# Designing a minibinder for a putative pre-16S rRNA nuclease

The target is a putative pre-16S rRNA nuclease from Armatimonadota, possibly a single domain of it.

Target sequence: MRIAALDYGAKRVGVAVANTELGIPLPAGILPNDLEQIVNWLQRENIERVVVGAPYLMWGEKGERVQEIERFAESLSQRLGIPVELLDERLTTIEAERRLRESNARCAKRKQAVDAVAAALLLEIYLRRLGI

Starting binder: HKKKDVSPKSIKDLKKKAKKLKNFLKEIASAIKFLESVLKDLEKDEEDSEDQRKLIRIVKFLLRRTQKKYKELKKLLKEVKALVKDVKDIESQ

Predicted starting complex, target first:
């Protein structure tokens, strides 16, 4: 089974892929936050399930941002006809990396690398939940 | 033990496994290159913060595990190719 994780951002989406037969997440880069491009990529990669990170940390921002991610996940599921799950990012190192990314504008290239690594960490957590 | 009874289906199954392993190795190699590039960029950055050090450790961990998986599958592919050769040699006898 091929699973993708998306680290959903305002302008960019970090992506990672895992084959459950390999049991390890592989960072796969960055996509623009453009539903059509993301759908096309997931289809080309033969993805059978999607996991999207959800930052349940702040009440005001949590409500708005989580709602945006939920709408994106629903659109993605409808377009692909595959399961799309939200993964709670609380109590993970992903939260710390997102905070660093948002507060540090020093290097755009570093921000892009963090997005892809964050997607791989999402998959790591998800695979552990599956017992892989 | 006479191996002439080894069918073309056995060779086909082994060749299918070899192709699958080759495809996995391509994906893993691409991920290694990406992680190496990330690590190089992070280590060039002279920022010395706890968050930076944590990120470097995470990337190093992912890289080492990915490299380990690459070595394991490459060894397995070599073994599968040797089995294909052995089966072919027996079939031709």
């Amino acid at each position: 089974m091929r699973i993708a994780a998306l680290d959903y951002g305002a302008k960019r989406v970090g992506v990672a892929v895992a084959n459950t037969e390999l049991g390890i997440p592989l960072p796969a880069g960055i996509l623009p936050n453009d539903l059509e491009q993301i759908v096309n990529w997931l289809q080309r990669e033969n993805i059978e399930r999607v996991v999207v990170g959800a930052p349940y940390l702040m009440w005001g921002e949590k409500g708005e941002r989580v709602q945006e991610i939920e709408r994106f996940a629903e659109s993605l599921s409808q377009r692909l006809g595959i399961p799309v799950e939200l993964l709670d990012e609380r109590l993970t190192t992903i939260e710390a990396e997102r905070r660093l990314r948002e507060s540090n504008a020093r290097c755009a290239k570093r921000k892009q690398a963090v997005d892809a690594v964050a997607a791989a960490l999402l998959l790591e957590i998800y695979l552990r939940r599956l017992g892989i | 033990h006479k191996k002439k009874d080894v069918s073309p289906k056995s060779i086909k199954d082994l060749k299918k496994k070899a192709k699958k392993l080759k495809n996995f190795l391509k994906e893993i190699a691409s991920a290694i290159k990406f992680l190496e590039s990330v690590l190089k960029d992070l280590e060039k950055d002279e920022e010395d913060s706890e968050d930076q050090r944590k990120l470097i450790r995470i990337v190093k961990f992912l890289l080492r595990r990915t490299q380990k998986k690459y070595k394991e599958l490459k060894k397995l592919l070599k073994e599968v190719k040797a089995l294909v050769k052995d089966v072919k040699d027996i079939e031709s006898q």

All structures here are computer models, and their binding effects are predicted rather than measured.

## Around target Leu22, Pro27 and Arg110

What does Lys69Tyr do in the binder's second helix, where the lysine hydrogen-bonds to the backbone of target Leu22 and rests against Ile24?

Result: The mutation is predicted to weaken binding. Tyrosine still touches Ile24 but makes no backbone hydrogen bond, which probably explains the loss. Lys69 stays.

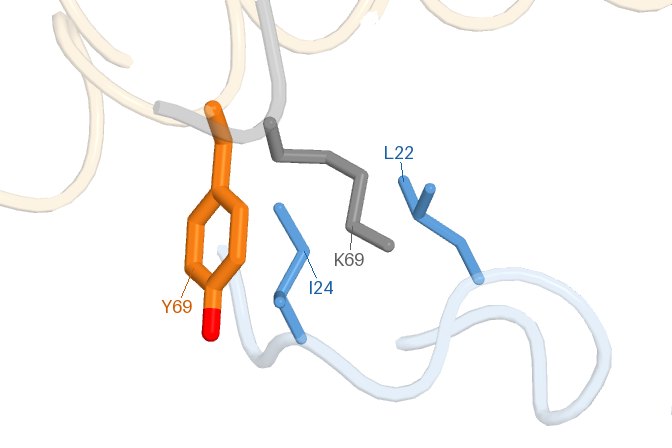
Lys69Tyr beside target Leu22 and Ile24, with the old side chain gray, the new one orange and target residues blue. The close-ups each come from a single predicted structure, whose polar contacts are dashed; only those that persist from model to model count as bonds in the text.

In the binder's first helix, Phe34 sits against target Pro27, Ala113 and Ala116. What happens with Phe34Met?

Result: Predicted affinity is about the same, and the starting design remains the best so far. Methionine trades Ala113 for Ala28 and Gly29, suggesting that a flexible nonpolar chain can stand in for the ring.

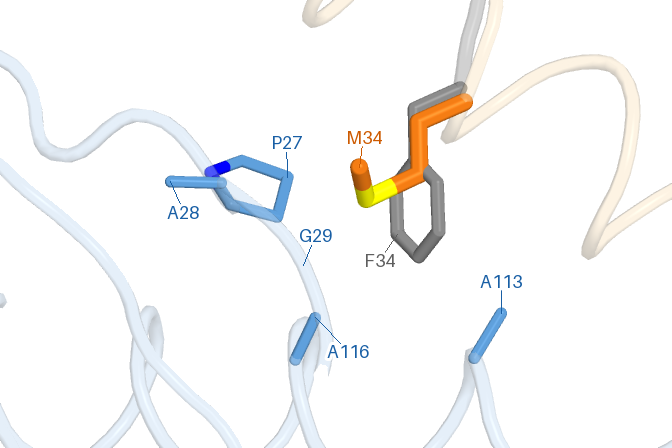
Phe34Met with target Pro27, Ala28, Gly29, Ala113 and Ala116.

How does Leu42Phe fare further along that helix, where the leucine lies against target Arg110?

Result: It is predicted to be harmless but no improvement, so it is not kept. Phenylalanine meets the same arginine, and its extra bulk finds no new partner.

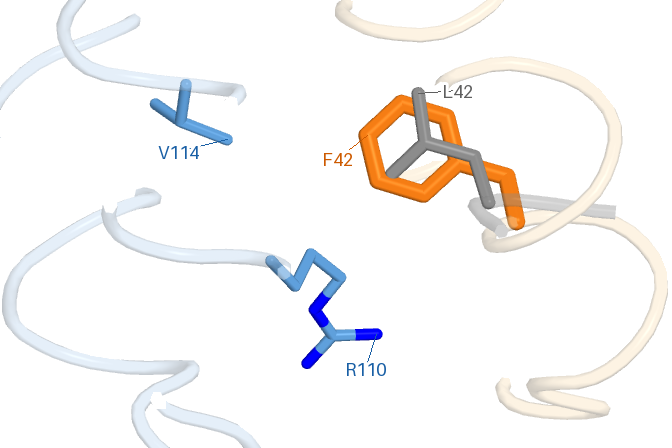
Leu42Phe near target Arg110 and Val114.

What about Phe34Ala, which removes the binder ring that touches target Pro27, Ala113 and Ala116?

Result: Predicted affinity is far lower. Alanine makes no lasting contact with the target. These small target side chains probably leave a space that the binder must reach into, and a methyl group is too short.

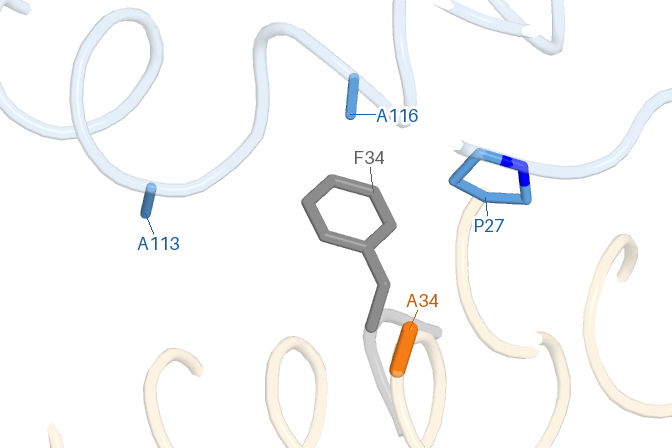
Phe34Ala with target Pro27, Ala113 and Ala116.

## Facing the target's helices

Binder Asp51, in the second helix, touches target Leu100. What is the effect of Asp51Leu?

Result: Predicted binding hardly moves, and Asp51 stays. Leucine touches Leu100 too, while binder Lys54 now meets target Glu97. Pairing two leucines looks chemically favorable, and the contacts do not explain why it brings no gain.

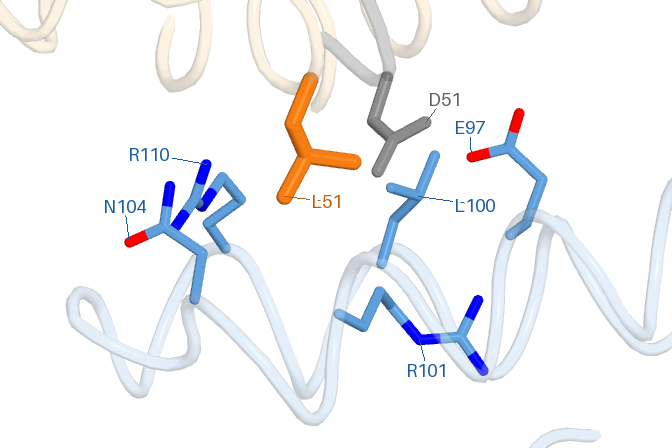
Asp51Leu among target Glu97, Leu100, Arg101, Asn104 and Arg110.

One turn along, binder Leu55 contacts target Glu97 and Val114. What does Leu55Phe change?

Result: The mutation is predicted to be neutral and is set aside. The ring keeps both partners and also reaches target Leu100 and Val117. There seems to be room here, but wider contact does not guarantee a better interface.

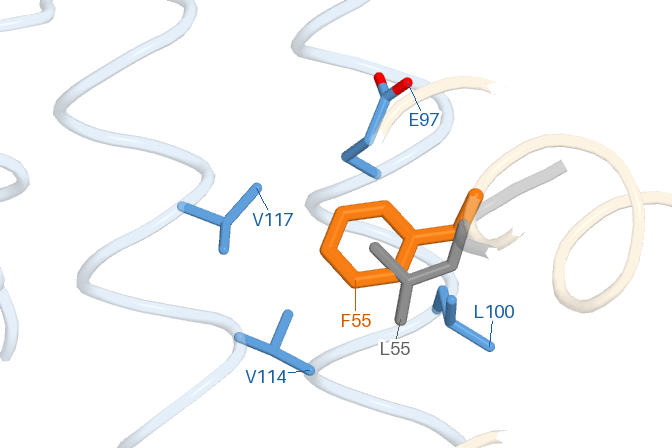
Leu55Phe with target Glu97, Leu100, Val114 and Val117.

Phe34Tyr adds a hydroxyl to the binder ring lying against target Pro27, Ala113 and Ala116. How does it compare?

Result: Predicted affinity is essentially unchanged, so the starting design still stands. Tyrosine touches Pro27, Gly29 and Ala116 and hydrogen-bonds to the Ala113 backbone. That bond may only repay the cost of taking the hydroxyl out of water.

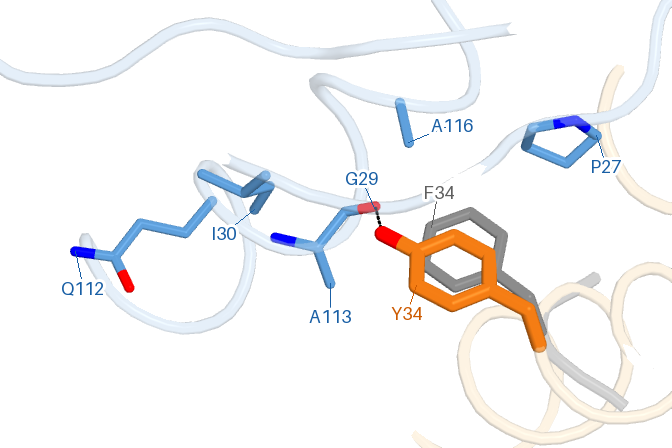
Phe34Tyr with target Pro27, Gly29, Ala113 and Ala116.

## Charged patches and the second helix

What happens with Phe61Arg, at a position in the binder's second helix that has no consistent contact with the target?

Result: This variant is predicted to strengthen binding and becomes the best design so far. Arg61 forms a salt bridge with target Glu124, which also pairs with binder Arg65. The likely benefit is that a long, positive side chain engages an acid the ring could not use. The next variants carry Arg61.

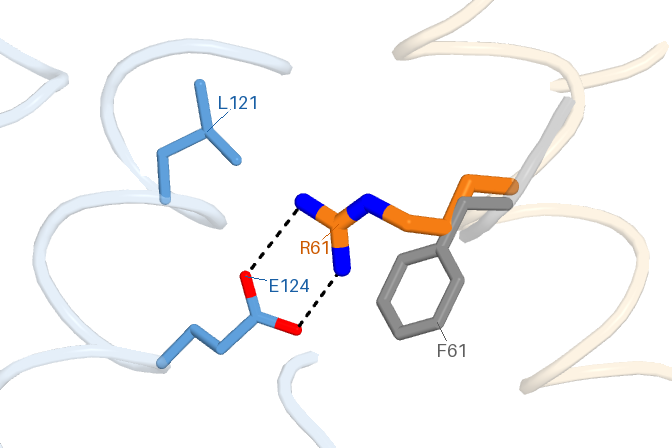
Phe61Arg near target Leu121 and Glu124.

Binder Glu27, in the first helix, forms a salt bridge with target Arg2 and touches Leu26, but also lies near the like-charged Glu45. What does reversing its charge with Glu27Arg do?

Result: The reversal is predicted to be harmful, and Glu27 stays. Arginine pairs with Glu45, but now sits near the positive Arg2 and no longer rests on Leu26. In this mixed patch, the original pairing appears to be worth more.

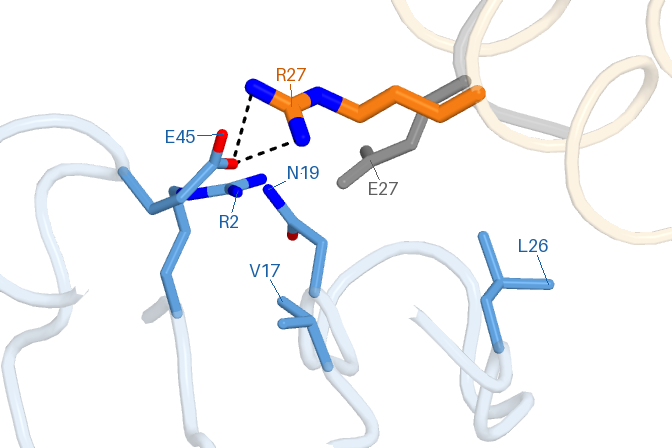
Glu27Arg with target Arg2, Asn19, Leu26 and Glu45.

In the best design so far, binder Leu55 rests on target Val114. How does Leu55Met fare?

Result: No real change in affinity is predicted, and leucine is retained. Methionine keeps the Val114 contact. Taken with the phenylalanine variant, this suggests that the position accepts several nonpolar shapes.

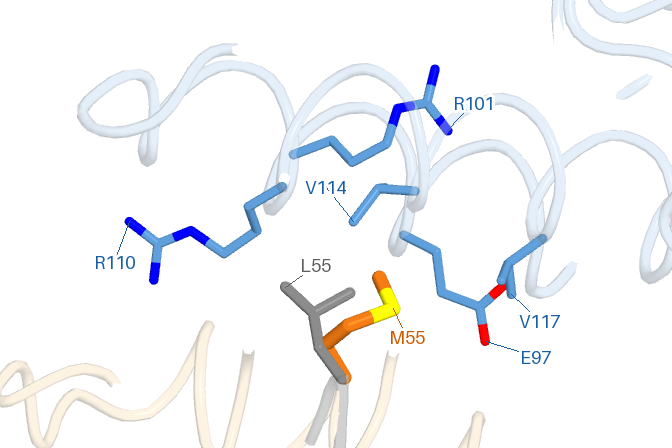
Leu55Met near target Glu97, Val114 and Val117.

What about Gln52Arg, early in the binder's second helix, where the glutamine only grazes target Arg110?

Result: Predicted binding stays about level, and the mutation is not adopted. The new arginine finds no stable partner on the target, so its charge probably matters little.

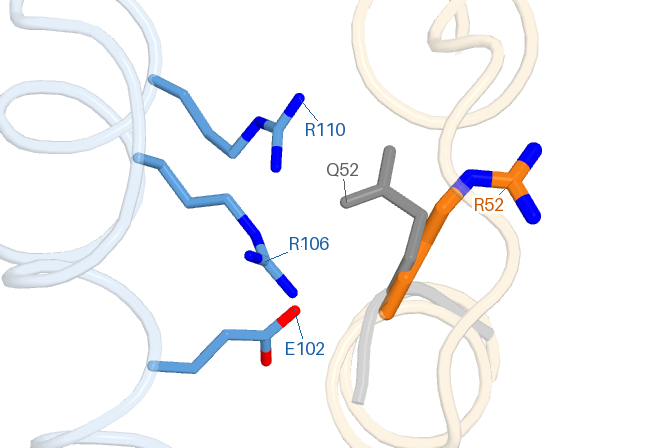
Gln52Arg near target Glu102, Arg106 and Arg110.

## The middle of the interface and its edges

Binder Ala31, in the first helix, sits against target Leu26. What does Ala31Asp do?

Result: It is predicted to weaken binding greatly. The model cannot place this binder on the target with confidence, so no new contacts can be described. A plausible cause is the cost of burying a charge against a nonpolar surface.

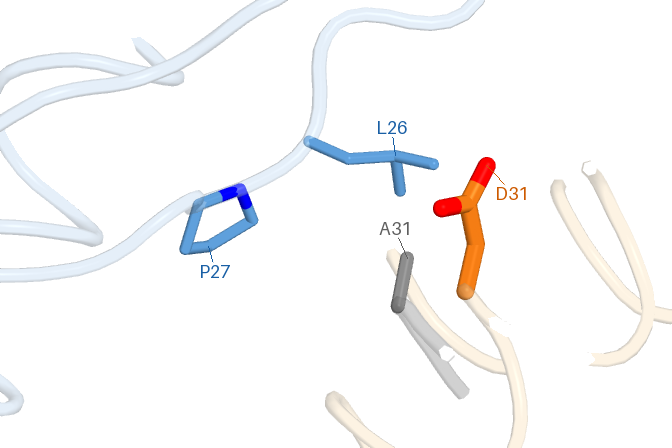
Ala31Asp with target Leu26 and Pro27.

In the binder's second helix, Leu62 lightly brushes target Val117, Ala120, Leu121 and Glu124. What is the effect of Leu62Tyr?

Result: Predicted affinity drops sharply. Tyrosine presses on Ala120 and Leu121 and hydrogen-bonds to Glu124 and the Ala120 backbone. However, binder Ile58 loses target Leu121, binder Val59 loses Val117, and binder Glu27 loses Leu26. The larger ring may prop the surfaces apart, costing more than its new bonds return.

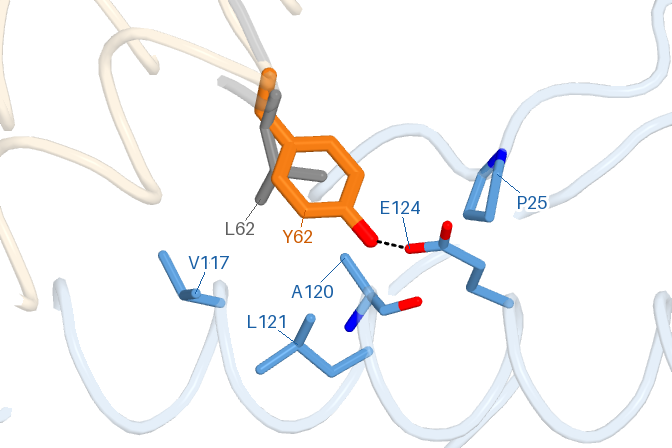
Leu62Tyr with target Val117, Ala120, Leu121 and Glu124.

Ala31Lys puts a long, positive side chain where the binder's alanine meets target Leu26. How does it compare?

Result: The mutation is predicted to be very harmful, so Ala31 stays. Lysine touches Leu26 and Pro27, but binder Ile28 loses its hold on Leu26. Since either charge fares badly, the site probably favors a small, nonpolar residue, though these variants do not separate size from charge.

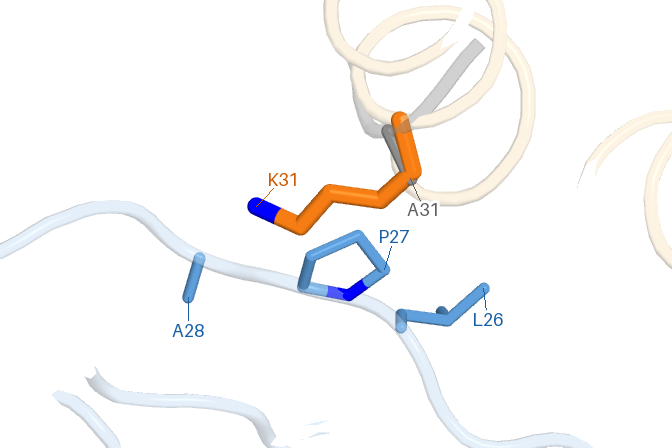
Ala31Lys with target Leu26, Pro27 and Ala28.

In the loop between the binder's helices, Asp45 forms a salt bridge with target Arg110. What happens with Asp45Gln?

Result: The swap is predicted to be harmless, though without a gain to carry forward. Glutamine lies against Arg110 with no charge pairing. The bridge may be exposed enough to water that it contributes little.

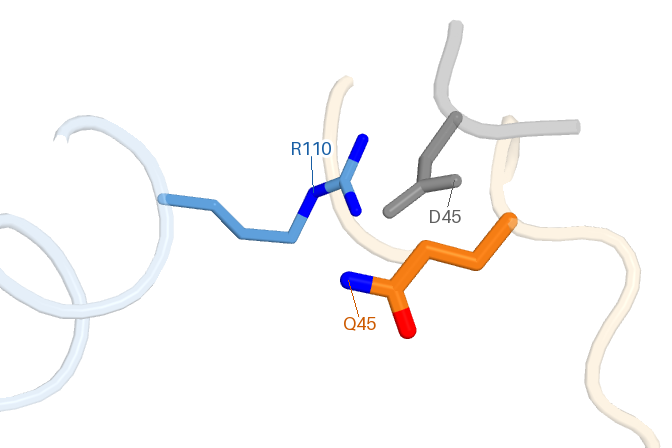
Asp45Gln beside target Arg110.

In the best design so far, binder Phe34 touches target Pro27 and Ala116. What does Phe34Leu do?

Result: Predicted affinity is higher, and this variant takes over as the best design so far. Leucine keeps both contacts and adds target Ala28, while binder Leu55 now meets target Leu100. Methionine also reached Ala28 without a gain, although before Arg61 was present, so that contact alone is an unlikely explanation. Leucine's compact, branched shape may fit better than a ring or an unbranched chain while filling space that alanine leaves empty.

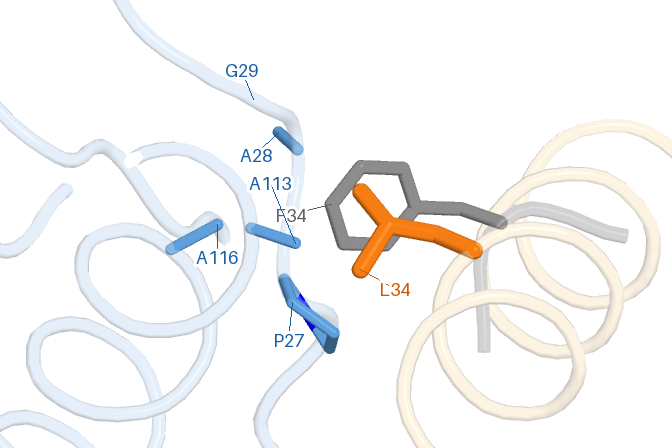
Phe34Leu with target Pro27, Ala28, Gly29, Ala113 and Ala116.

Binder Thr66, in the second helix, makes only glancing contact with target Ile24 and Leu26. How does Thr66His fare?

Result: Binding is predicted to weaken, and Thr66 stays. Histidine rests on Ile24 and hydrogen-bonds to the backbone of target Pro25. Meanwhile, binder Lys69 loses its bond to the target Leu22 backbone, binder Leu62 loses Leu121, and binder Ile28 shifts from Leu26 to Leu22. The ring probably crowds a site that already fits.

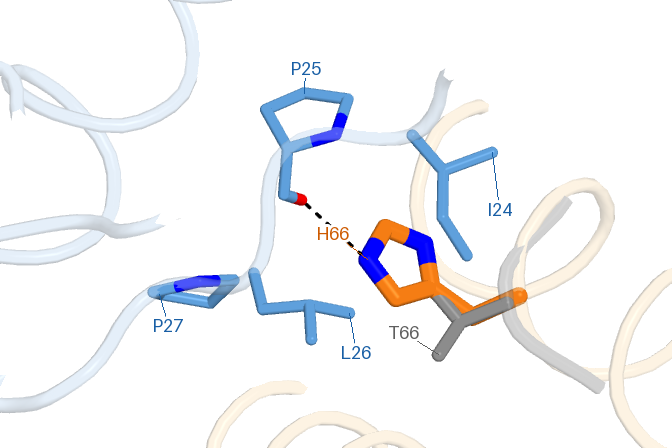
Thr66His with target Ile24, Pro25, Leu26 and Pro27.

## The whole interface

The best design overall carries Phe61Arg and Phe34Leu. Its predicted affinity is far higher than that of the starting binder, and its interface is modelled with confidence.

Final binder: HKKKDVSPKSIKDLKKKAKKLKNFLKEIASAIKLLESVLKDLEKDEEDSEDQRKLIRIVKRLLRRTQKKYKELKKLLKEVKALVKDVKDIESQ

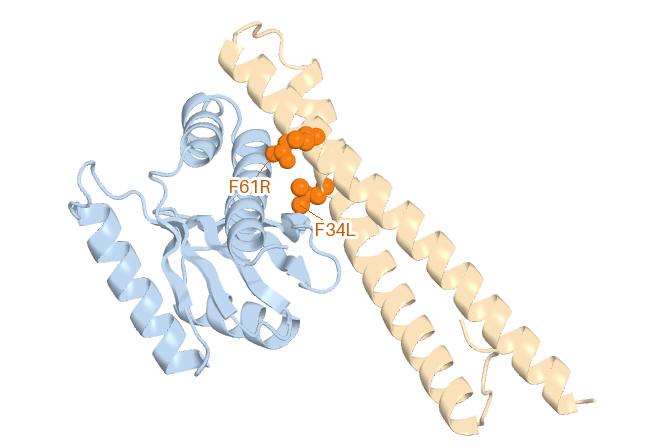
The final complex, with the target pale blue, the binder pale orange and the side chains that differ from the start as orange spheres.

What does this target want from a binder?

The predictions favor a close-fitting nonpolar center. Binder position 31 does best with alanine against target Leu26 and Pro27. Position 34 needs a larger hydrophobic side chain between target Pro27 and Ala116, with leucine the best of those tried. Position 62 favors leucine over tyrosine beside target Leu121. Binder Phe24, Ile28, Leu35, Val38 and Ile58 extend this surface in the model, but were not varied.

Around that center, the predictions favor specific polar partners: binder Arg61 for target Glu124, binder Glu27 for target Arg2, and binder Lys69 for the target Leu22 backbone. Binder positions 42, 45, 51, 52 and 55 tolerate the substitutions tried, with no predicted gain.

The changes to avoid are a charged residue at 31, alanine at 34, a charge reversal at 27, and the rings tried at 62, 66 and 69. At 62 and 66, even new hydrogen bonds come with weaker predicted binding, so a new contact is best judged together with what it displaces.